The starting design is an antibody Fv that sits across a helix of the tail terminator protein and the strands and loops beside it. Its heavy chain (HC) covers much of the helix, while its light chain (LC) reaches over to an acidic strand. All structures and binding outcomes here are computational predictions, and none comes from an assay.

Target sequence: MEAPITFPDVERLIIDNLKFRSEFAGVEIDNRPAADFDGKRKAVLVSRTGGAWVDDLHLDQPLVELEVYGPDKTAAHALSLLVRTALLQLRGTVYGSAVVHDVVETEAVRWFPDFNRPGANRYRTTVWLALRPVS

Starting design: VH: EVQLVESGGGVVQPGRSLRLSCAASGFTFSDYTMHWVRQAPGRGLEWVAVIFSLGNLAHYVDSVKGRFTISRDNSKNTLYLQMNSLRAEDTAVYFCASELSSFSDALEYWGQGTLVTVSS VL: DIQMTQSPSSLSASVGDRVTITCRASQSVYSKLNWYQQKPGKAPNLLIFAASNLQSGVPSRFSGSGSGTEFTLTISSLQPEDFAAYYCLQSLDSPFTFGQGTRLEIK

Co-folded model of the target and the binder:
């Protein structure tokens, strides 16, 4: 029989893990901005921006960008550090049909102005994940 | 055709347990976040619990924490609610509901509900 | 917990009337606000999601507006099948919370 070669949507994996955690109360966590989003409220946007699915190794290696917004620079920065901690805590967890084998910060949390949204407060981080099938 | 069918409701005494089931068909059950919502007779809707599509994350309304357990078996396309230490205020019609796909938080598909009555 | 307050709690109207139901959140829910219709003895049906998006199969006489703490469901010209209970639901934070409901009755 063929081994199952299916991996969860990594954006869903991250969003589901973060949503409803107490440190993220009042924070929109999504893979797309709301229609009226002006970048001046607490939000986390999760986007897979790359990475390879390696069928021969039964491995998915997504590259994921996190854009973190707040009502001011201090709030956005504080939220970005909470997001970073939550992402690193995914290491070794089972999530549906996948094990999160590793999470590596490839770009540290950094101030990253959003020129399309004047006055918005954005920090950005990028992580690499290694996902393997459960057994 | 999407269907959610609840079962397992009935009349029980306070302090007893019931297990509700929600059989799903007509869609890929494993892709959807599932919820339980209840409605006391003549009253409004109350959200009870959520379980994410992969089955390892769940959240509850405070009034049922420690007493109720939401679970799912994706191989059987079935959602469960184990209700322990039942109280009179748990008397309600219990609906299962499924979110829209693709990160919508809206409860798009609903079952017709199963009645739980807790009385001596 | 985020409290949702609907007004009015009941409303009488005639076929053809324009009806407005409002929902107020105790704190901003941004656009994480959904509207449901429920007929007696039936499960709720989704009408509007993300404050203003009409669910597939819902008649265009239904519309939603608002963001933050104030939201409105509007029925532009009532039809006989629209006499039901209506609920808003915030889906930003756990626990999800419904408004207390609005019962729409035929005058």
């Amino acid at each position: 029989m063929e081994a199952p070669i299916t991996f969860p949507d990594v954006e869903r994996l991250i969003i589901d893990n973060l949503k409803f955690r107490s440190e993220f109360a009042g924070v929109e966590i999504d893979n797309r901005p709301a229609a009226d989003f002006d970048g001046k409220r607490k939000a986390v946007l999760v986007s897979r921006t790359g990475g390879a699915w390696v069928d021969d190794l039964h491995l998915d290696q997504p590259l994921v960008e996190l854009e973190v917004y707040g009502p001011d620079k201090t709030a956005a920065h504080a939220l970005s550090l909470l997001v970073r901690t939550a992402l690193l805590q995914l290491r070794g967890t089972v999530y549906g049909s996948a094990v999160v084998h590793d999470v590596v910060e490839t770009e540290a949390v950094r101030w990253f102005p959003d020129f399309n949204r004047p006055g918005a407060n954005r920090y950005r981080t990028t992580v690499w994940l290694a996902l393997r099938p459960v057994s | 055709e999407v269907q959610l069918v609840e079962s397992g409701g009935g009349v029980v005494q306070p302090g007893r347990s019931l297990r509700l089931s929600c059989a799903a068909s007509g869609f890929t059950f494993s892709d959807y976040t599932m919820h339980w919502v209840r409605q006391a007779p003549g009253r409004g809707l109350e959200w009870v619990a959520v379980i994410f599509s992969l089955g390892n994350l769940a959240h509850y309304v405070d009034s049922v924490k420690g007493r109720f357990t939401i679970s799912r078996d994706n191989s059987k396309n079935t959602l469960y609610l184990q209700m322990n230490s039942l109280r009179a205020e748990d008397t309600a019609v219990y609906f299962c509901a499924s979110e829209l796909s693709s990160f919508s938080d809206a409860l798009e598909y609903w079952g017709q509900g199963t009645l739980v009555t807790v009385s001596s | 917990d985020i409290q949702m307050t609907q007004s009015p709690s009941s409303l009488s109207a005639s076929v053809g009337d324009r009806v407005t139901i409002t929902c107020r959140a105790s704190q901003s829910v941004y656009s994480k606000l959904n509207w449901y219709q429920q007929k007696p003895g039936k499960a709720p049906n989704l009408l509007i999601f993300a404050a203003s998006n009409l669910q597939s199969g819902v008649p265009s006489r239904f519309s939603g507006s608002g963001s933050g703490t104030e939201f409105t469901l509007t029925i532009s010209s009532l039809q006989p099948e629209d006499f039901a209970a209506y609920y808003c639901l915030q889906s930003l934070d756990s626990p999800f919370t419904f408004g207390q409901g609005t019962r729409l009755e035929i005058k």

Numbering is sequential along each chain; binder residues carry HC or LC, and unprefixed residues are the target's. On the helix, Phe20 is surrounded by side chains from both chains, and Lys19 forms a salt bridge with HC Asp105. On either side, HC Leu54 rests on Tyr95 and LC Lys32 pairs with Asp30. Each variant is built on the best design so far, the incumbent.

The first variant is HC F103H + LC L92Y + LC F96L. HC Phe103 lies against Glu11, Arg12, Ile15 and Asn31, LC Leu92 against Gly26 and Glu28, and LC Phe96 against Phe20. Benchmarked against the incumbent, the variant ranks far lower for predicted binding. It cannot be placed reliably on the target, so its contacts offer no explanation.

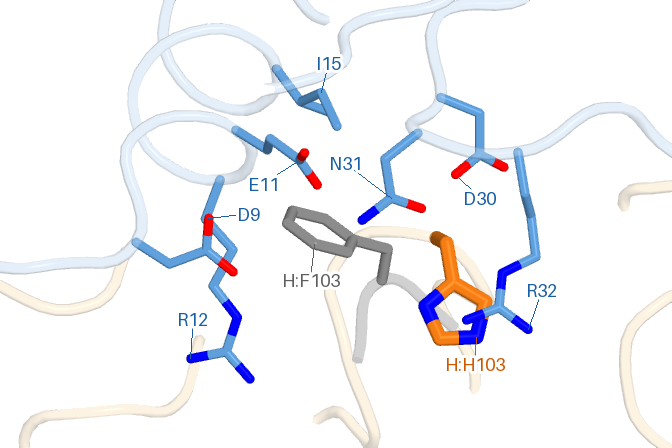
HC F103H near Arg12, Ile15 and Asn31, with the old side chain gray, the new one orange and target residues blue. Here and below, any dashes link polar atoms that lie close in one sampled model; only those that persist from model to model count as bonds in the text.

HC N56L + HC F103Y + LC Y30V revisits HC Phe103 and replaces two hydrogen bonders: HC Asn56 reaches the Val94 backbone, and LC Tyr30 the Gly26 backbone while touching Glu28 and Arg41. It would seem that this leaves predicted affinity far lower. HC Leu56 meets Tyr95, HC Tyr103 only grazes the target, and LC Val30 keeps just Arg41. Both hydrogen bonds disappear, but no single loss can be blamed.

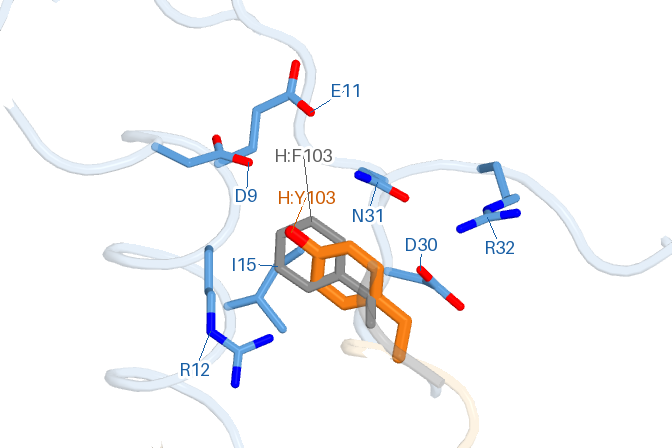
HC F103Y beside Asp30, Asn31 and Arg32.

HC S101Y + HC S102Q + HC F103R rewrites part of CDR-H3, where the phenylalanine is well packed but the serines make little or no contact. Here, predicted binding improves, and the variant becomes the incumbent. HC Tyr101 lies against Arg12 and HC Gln102 hydrogen bonds to Asn31, while HC Arg103 finds no lasting partner. Aromatic rings pair well with arginine, so the new contacts may outweigh the lost packing.

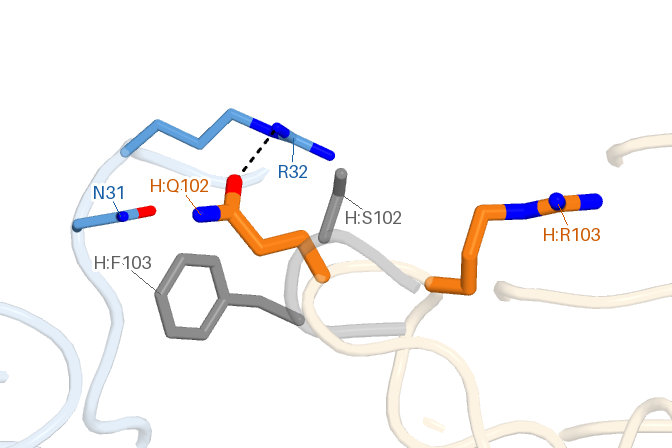
HC F103R + HC S102Q near Asn31 and Arg32, with the old binder laid onto the new pose.

Consider LC Y30G + LC N53R + LC F96Y. LC Tyr30 touches Gly26, Glu28 and Arg41, LC Asn53 has no steady partner, and LC Phe96 meets Phe20. Modelled affinity is about unchanged, and the incumbent stays. LC Gly30 makes little contact, but LC Ser31 and LC Lys32 take up Glu28. LC Tyr96 keeps Phe20 and hydrogen bonds to Lys19, while LC Arg53 approaches the like-charged Arg32. Gains and losses plausibly cancel.

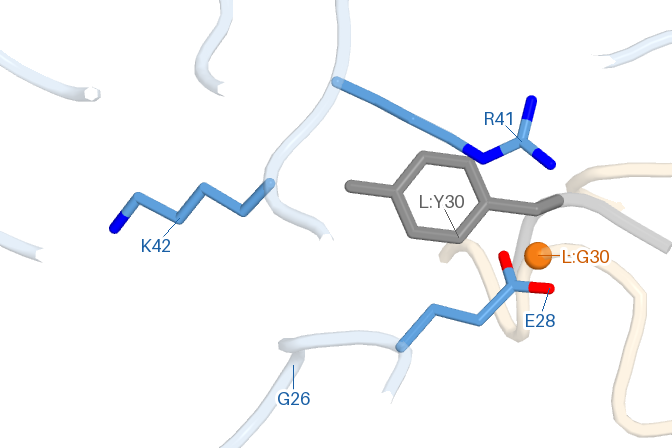
LC Y30G beside Gly26, Glu28 and Arg41.

In HC F52I + LC L92T + LC D93W, the outgoing phenylalanine covers Asp16 and Phe20, the leucine meets Gly26 and Glu28, and the aspartate touches Ala25 and bonds to the Gly26 backbone. The predicted effect on binding is strongly unfavorable. No dependable pose emerges; disturbing the helix and loop contacts together may be too much.

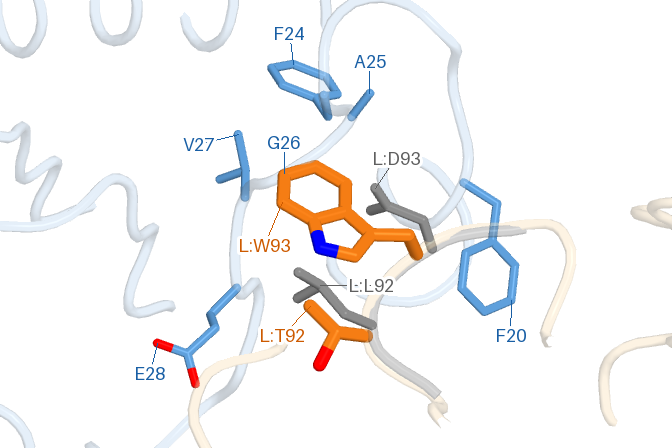
LC D93W + LC L92T near Ala25, Gly26 and Glu28, with the variant laid onto the earlier pose.

HC D31E + HC N56F + LC L92R changes two residues that only brush the target, HC Asp31 at Arg12 and HC Asn56 at Val94, along with the leucine on Gly26 and Glu28. Against the incumbent, it ranks far lower for computed binding. Its placement is uncertain, so there is no evidence that the new arginine pairs with nearby Glu28.

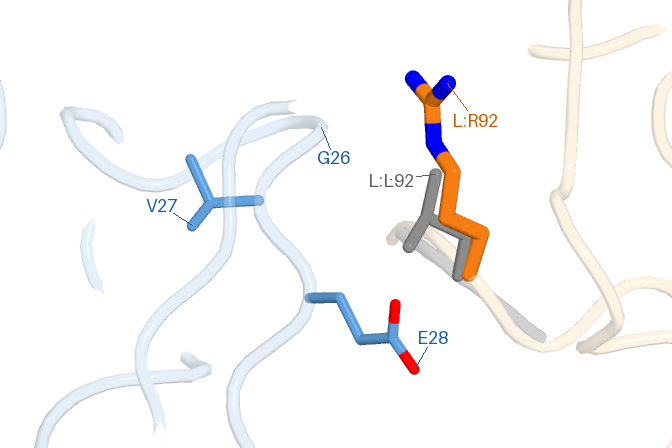
LC L92R beside Gly26, Val27 and Glu28.

HC Y32W + HC F52T + HC H59M replaces an unengaged tyrosine and two rings on Phe20, of which HC Phe52 also covers Asp16. This appears to leave predicted affinity much lower. The pose shifts: HC Trp32 gains Arg12 as HC Tyr101 loses it, HC Thr52 retains only Phe20, and HC Met59 scarcely reaches that ring. Thinner packing around Phe20 is a likely cost.

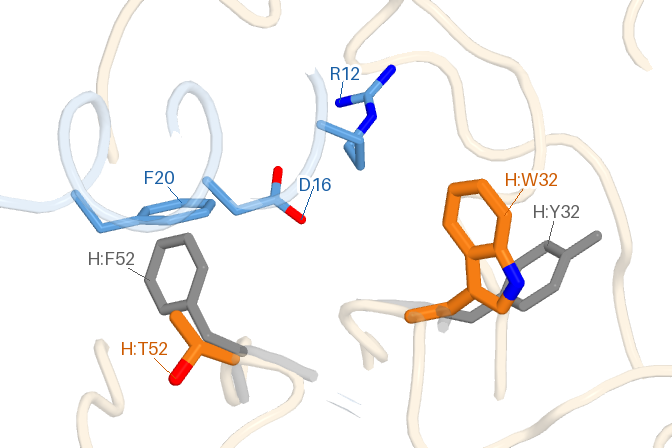
HC F52T + HC Y32W near Arg12, Asp16 and Phe20, with the old binder laid onto the new pose.

LC Y30G + LC S94F + LC F96Y removes the tyrosine at Gly26, Glu28 and Arg41 and changes two residues touching Phe20. With these substitutions, predicted binding improves, and all are carried forward. In a shifted pose, LC Gly30 makes little contact, LC Phe94 covers Lys19 and Phe20, and LC Tyr96 also leans on Lys19, whose long hydrocarbon stem suits aromatic neighbors. The earlier tie shared two of these substitutions, which points to LC S94F, although that variant also carried LC N53R.

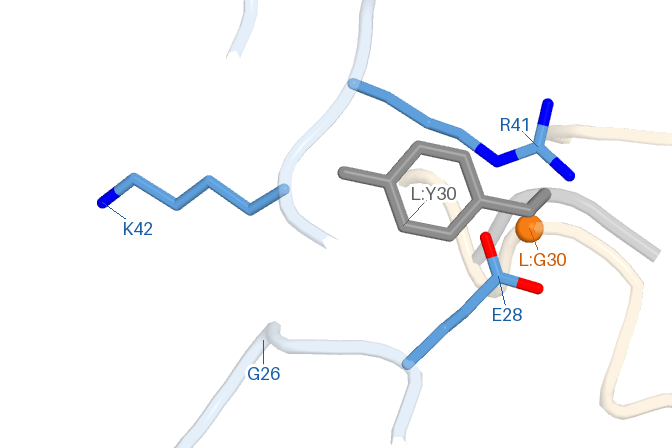
LC Y30G with Gly26, Glu28, Arg41 and Lys42.

Consider HC F52W + HC H59W + LC S91W. HC Phe52 now touches Asp16, Phe20 and Tyr95, HC His59 touches Phe20, and the LC Ser91 backbone bonds to Lys19. Modelled affinity is sharply lowered. HC Trp52 adds Thr93 and LC Trp91 keeps the backbone bond, but HC Trp59 only skims Phe20, and contacts with Arg12, Lys19 and Asp30 are lost elsewhere. The tryptophans may crowd the interface.

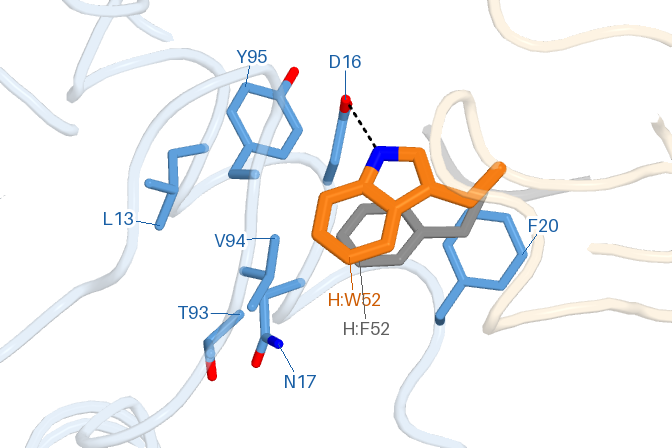
HC F52W among Asp16, Phe20, Thr93 and Tyr95.

In HC T33S + HC L100R + LC N53R, the threonine bonds to Asp16 and touches Phe20, the leucine grazes Arg12, and the asparagine is unengaged. The computed effect on binding is favorable, giving a new incumbent. HC Ser33 keeps the Asp16 bond, HC Arg100 bonds to Arg12 through its own backbone, and LC Arg53 bonds to the Pro33 backbone. The added hydrogen bonds may outweigh repulsion between LC Arg53 and nearby Arg32.

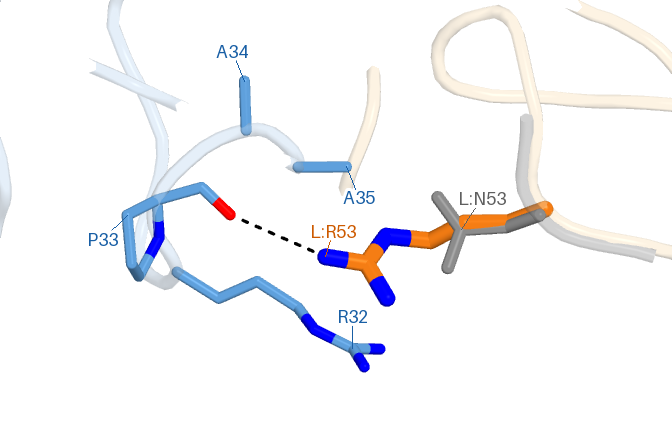
LC N53R beside Arg32, Pro33 and Ala34.

Next is HC L54F + HC G55S + LC S31L. HC Leu54 nestles among Leu13, Asp16, Asn17, Leu90 and Tyr95, HC Gly55 bonds backbone to backbone with Val94, and LC Ser31 bonds to Glu28. The variant ranks far below the incumbent for predicted binding. HC Phe54 gains Phe20 but loses both target leucines, HC Ser55 loses the Val94 bond, and LC Leu31 touches Ala34 but holds Glu28 only by its backbone. The pocket between helix and strand probably fits leucine better than a ring.

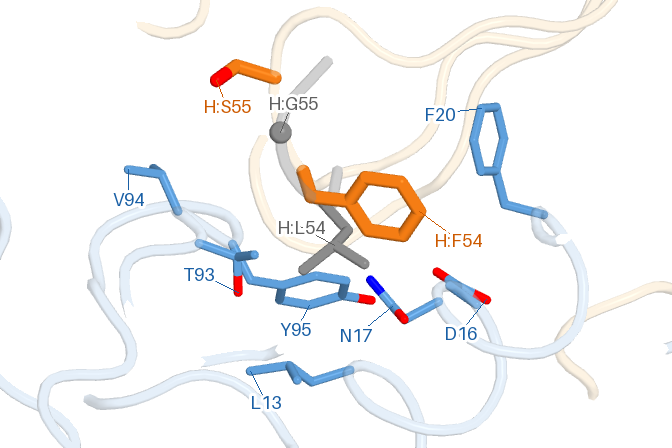
HC L54F + HC G55S near Leu13, Asn17, Val94 and Tyr95.

HC G55L + HC D105Y + LC G30R replaces the glycine bonded to Val94, the aspartate paired with Lys19, and the glycine skimming Glu28 and Arg41. Predicted affinity comes out far lower. No reliable pose is found, though tyrosine cannot preserve the salt bridge, and either glycine site may lack room for a large side chain.

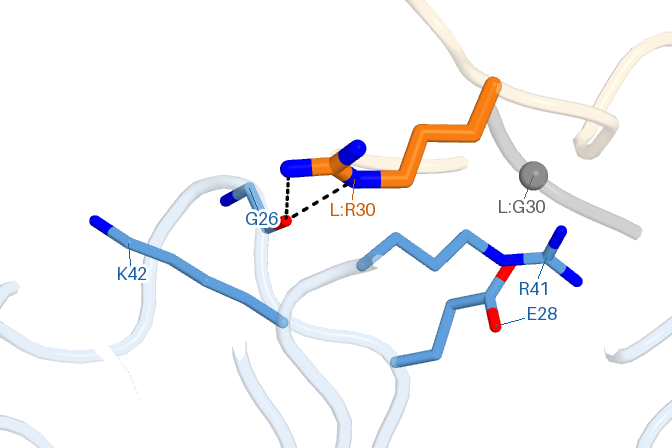
LC G30R near Glu28, Arg41 and Lys42.

HC Y101L + LC S91A + LC Y96K alters the tyrosine on Arg12 and two partners of Lys19. In this case, modelled binding suffers. The pose shifts, and HC Leu101 touches Arg12, Ile15 and Asn31, but neither new LC residue holds the target. Replacing a ring beside Lys19 with another lysine plausibly trades packing for repulsion.

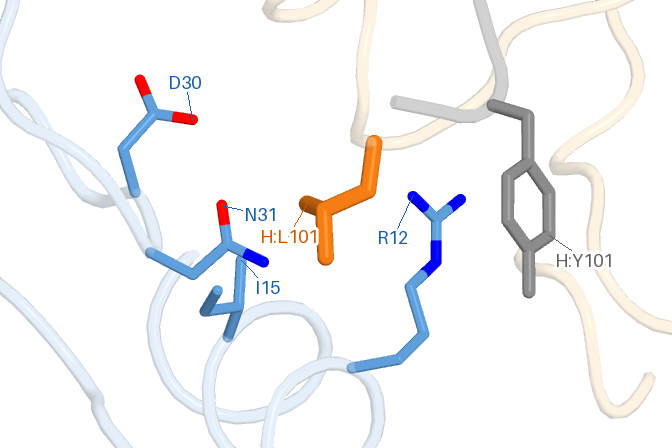
HC Y101L near Arg12, Ile15 and Asn31, with the old binder laid onto the new pose.

Consider HC F52Q + HC L54D + HC Y101L, which replaces the ring on Asp16 and Phe20, the pocket leucine, and the tyrosine on Arg12. Relative to the incumbent, expected affinity is lowered. HC Gln52 keeps Phe20, HC Asp54 and HC Leu101 hardly touch the target, and the Val94 backbone bond disappears. A charged aspartate is probably ill suited to a partly hydrophobic pocket.

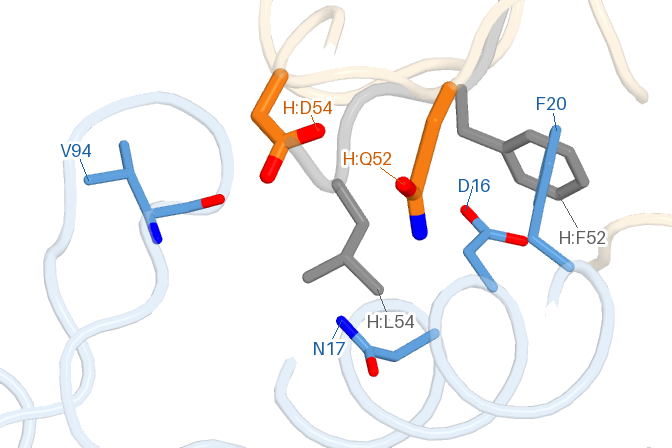
HC L54D + HC F52Q near Asp16, Phe20 and Val94, with the old binder laid onto the new pose.

In HC S53N + LC G30R + LC S91E, the outgoing residues respectively rest on Tyr95, graze Glu28 and Arg41, and bond through the backbone to Lys19. The predicted effect on binding is heavily unfavorable. Without a trustworthy pose the cause stays open, though both variants containing LC G30R end this way.

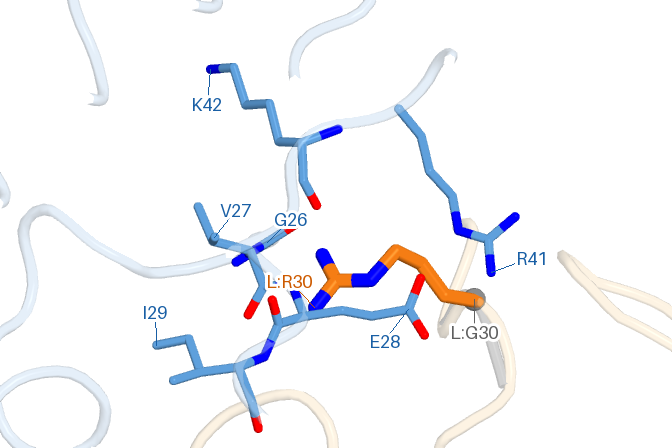
LC G30R near Glu28 and Arg41, with the variant laid onto the earlier pose.

HC S53I + HC L54Y + HC R100D changes the serine on Tyr95, the pocket leucine, and the arginine whose backbone bonds to Arg12. Benchmarked against the incumbent, it ranks far lower for computed binding. HC Ile53 meets Arg12, HC Tyr54 keeps only Tyr95, and the Val94 bond is lost. HC Asp100 scarcely reaches Arg12 despite its opposite charge. Again, a ring seems a poor fit for the pocket.

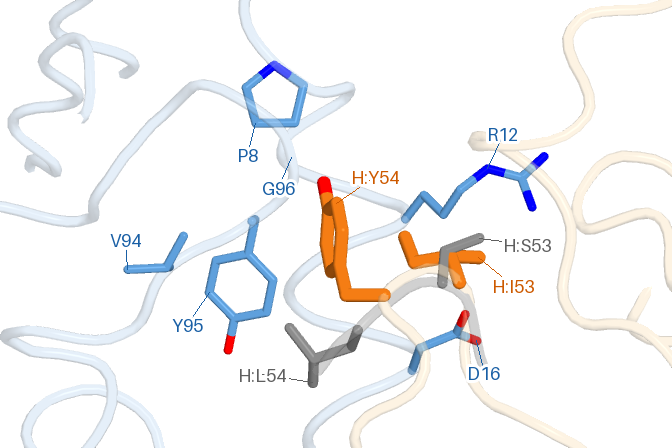
HC L54Y + HC S53I near Arg12, Val94 and Tyr95, with the old binder laid onto the new pose.

HC S33N + HC Y101F + LC D93E makes conservative substitutions in the partners of Asp16, Arg12, and the loop at Ala25 and Gly26. It would seem that they leave predicted affinity lower. HC Asn33 and LC Glu93 retain the old contacts, while HC Phe101 touches Asp9 and Arg12 without the tyrosine's backbone bond to Arg12. Such small differences do not clearly explain the decline.

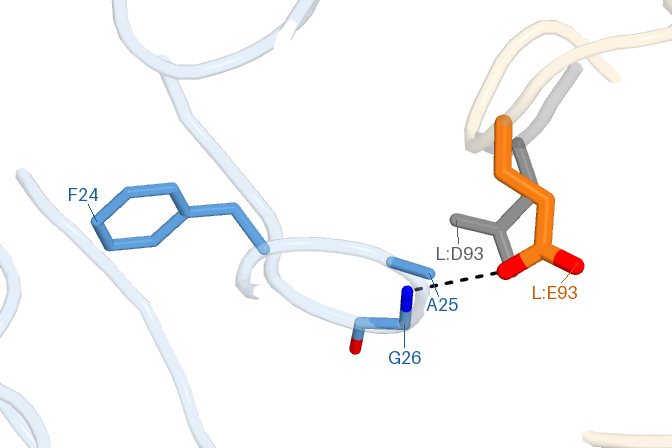
LC D93E beside Phe24, Ala25 and Gly26.

The best design overall carries HC T33S + HC L100R + HC S101Y + HC S102Q + HC F103R and LC Y30G + LC N53R + LC S94F + LC F96Y. It ranks far above the start for predicted binding, with a confidently modelled interface.

Final design: VH: EVQLVESGGGVVQPGRSLRLSCAASGFTFSDYSMHWVRQAPGRGLEWVAVIFSLGNLAHYVDSVKGRFTISRDNSKNTLYLQMNSLRAEDTAVYFCASERYQRSDALEYWGQGTLVTVSS VL: DIQMTQSPSSLSASVGDRVTITCRASQSVGSKLNWYQQKPGKAPNLLIFAASRLQSGVPSRFSGSGSGTEFTLTISSLQPEDFAAYYCLQSLDFPYTFGQGTRLEIK

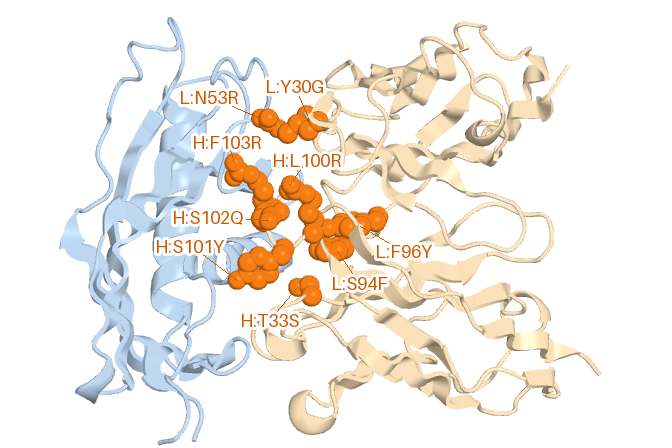
The final complex, with the target pale blue, the binder pale orange and side chains that differ from the start as orange spheres.

The predictions favor a binder that encloses the target's helix, although substitutions always came in groups, so individual preferences are inferred. They favor rings at HC 52 and HC 59 against Phe20, leucine at HC 54 in the pocket by Leu13, Leu90 and Tyr95, and glycine at HC 55 for the Val94 backbone bond. Lys19 is best served by aspartate at HC 105 and aromatics at LC 94 and LC 96, Arg12 by tyrosine at HC 101 and backbone hydrogen bonds, and Asp16 by a small hydroxyl side chain at HC 33. Along the stretch from Ala25 to Asp30, they favor keeping LC Ser31, LC Lys32, LC Leu92 and LC Asp93.

They disfavor combinations that put a ring or a negative charge at HC 54, replace HC Phe52 or HC Gly55, set lysine beside Lys19, or place arginine at LC 30. Nearby charge alone is a poor guide here; predicted binding appears to depend more on a close fit that preserves the backbone hydrogen bonds.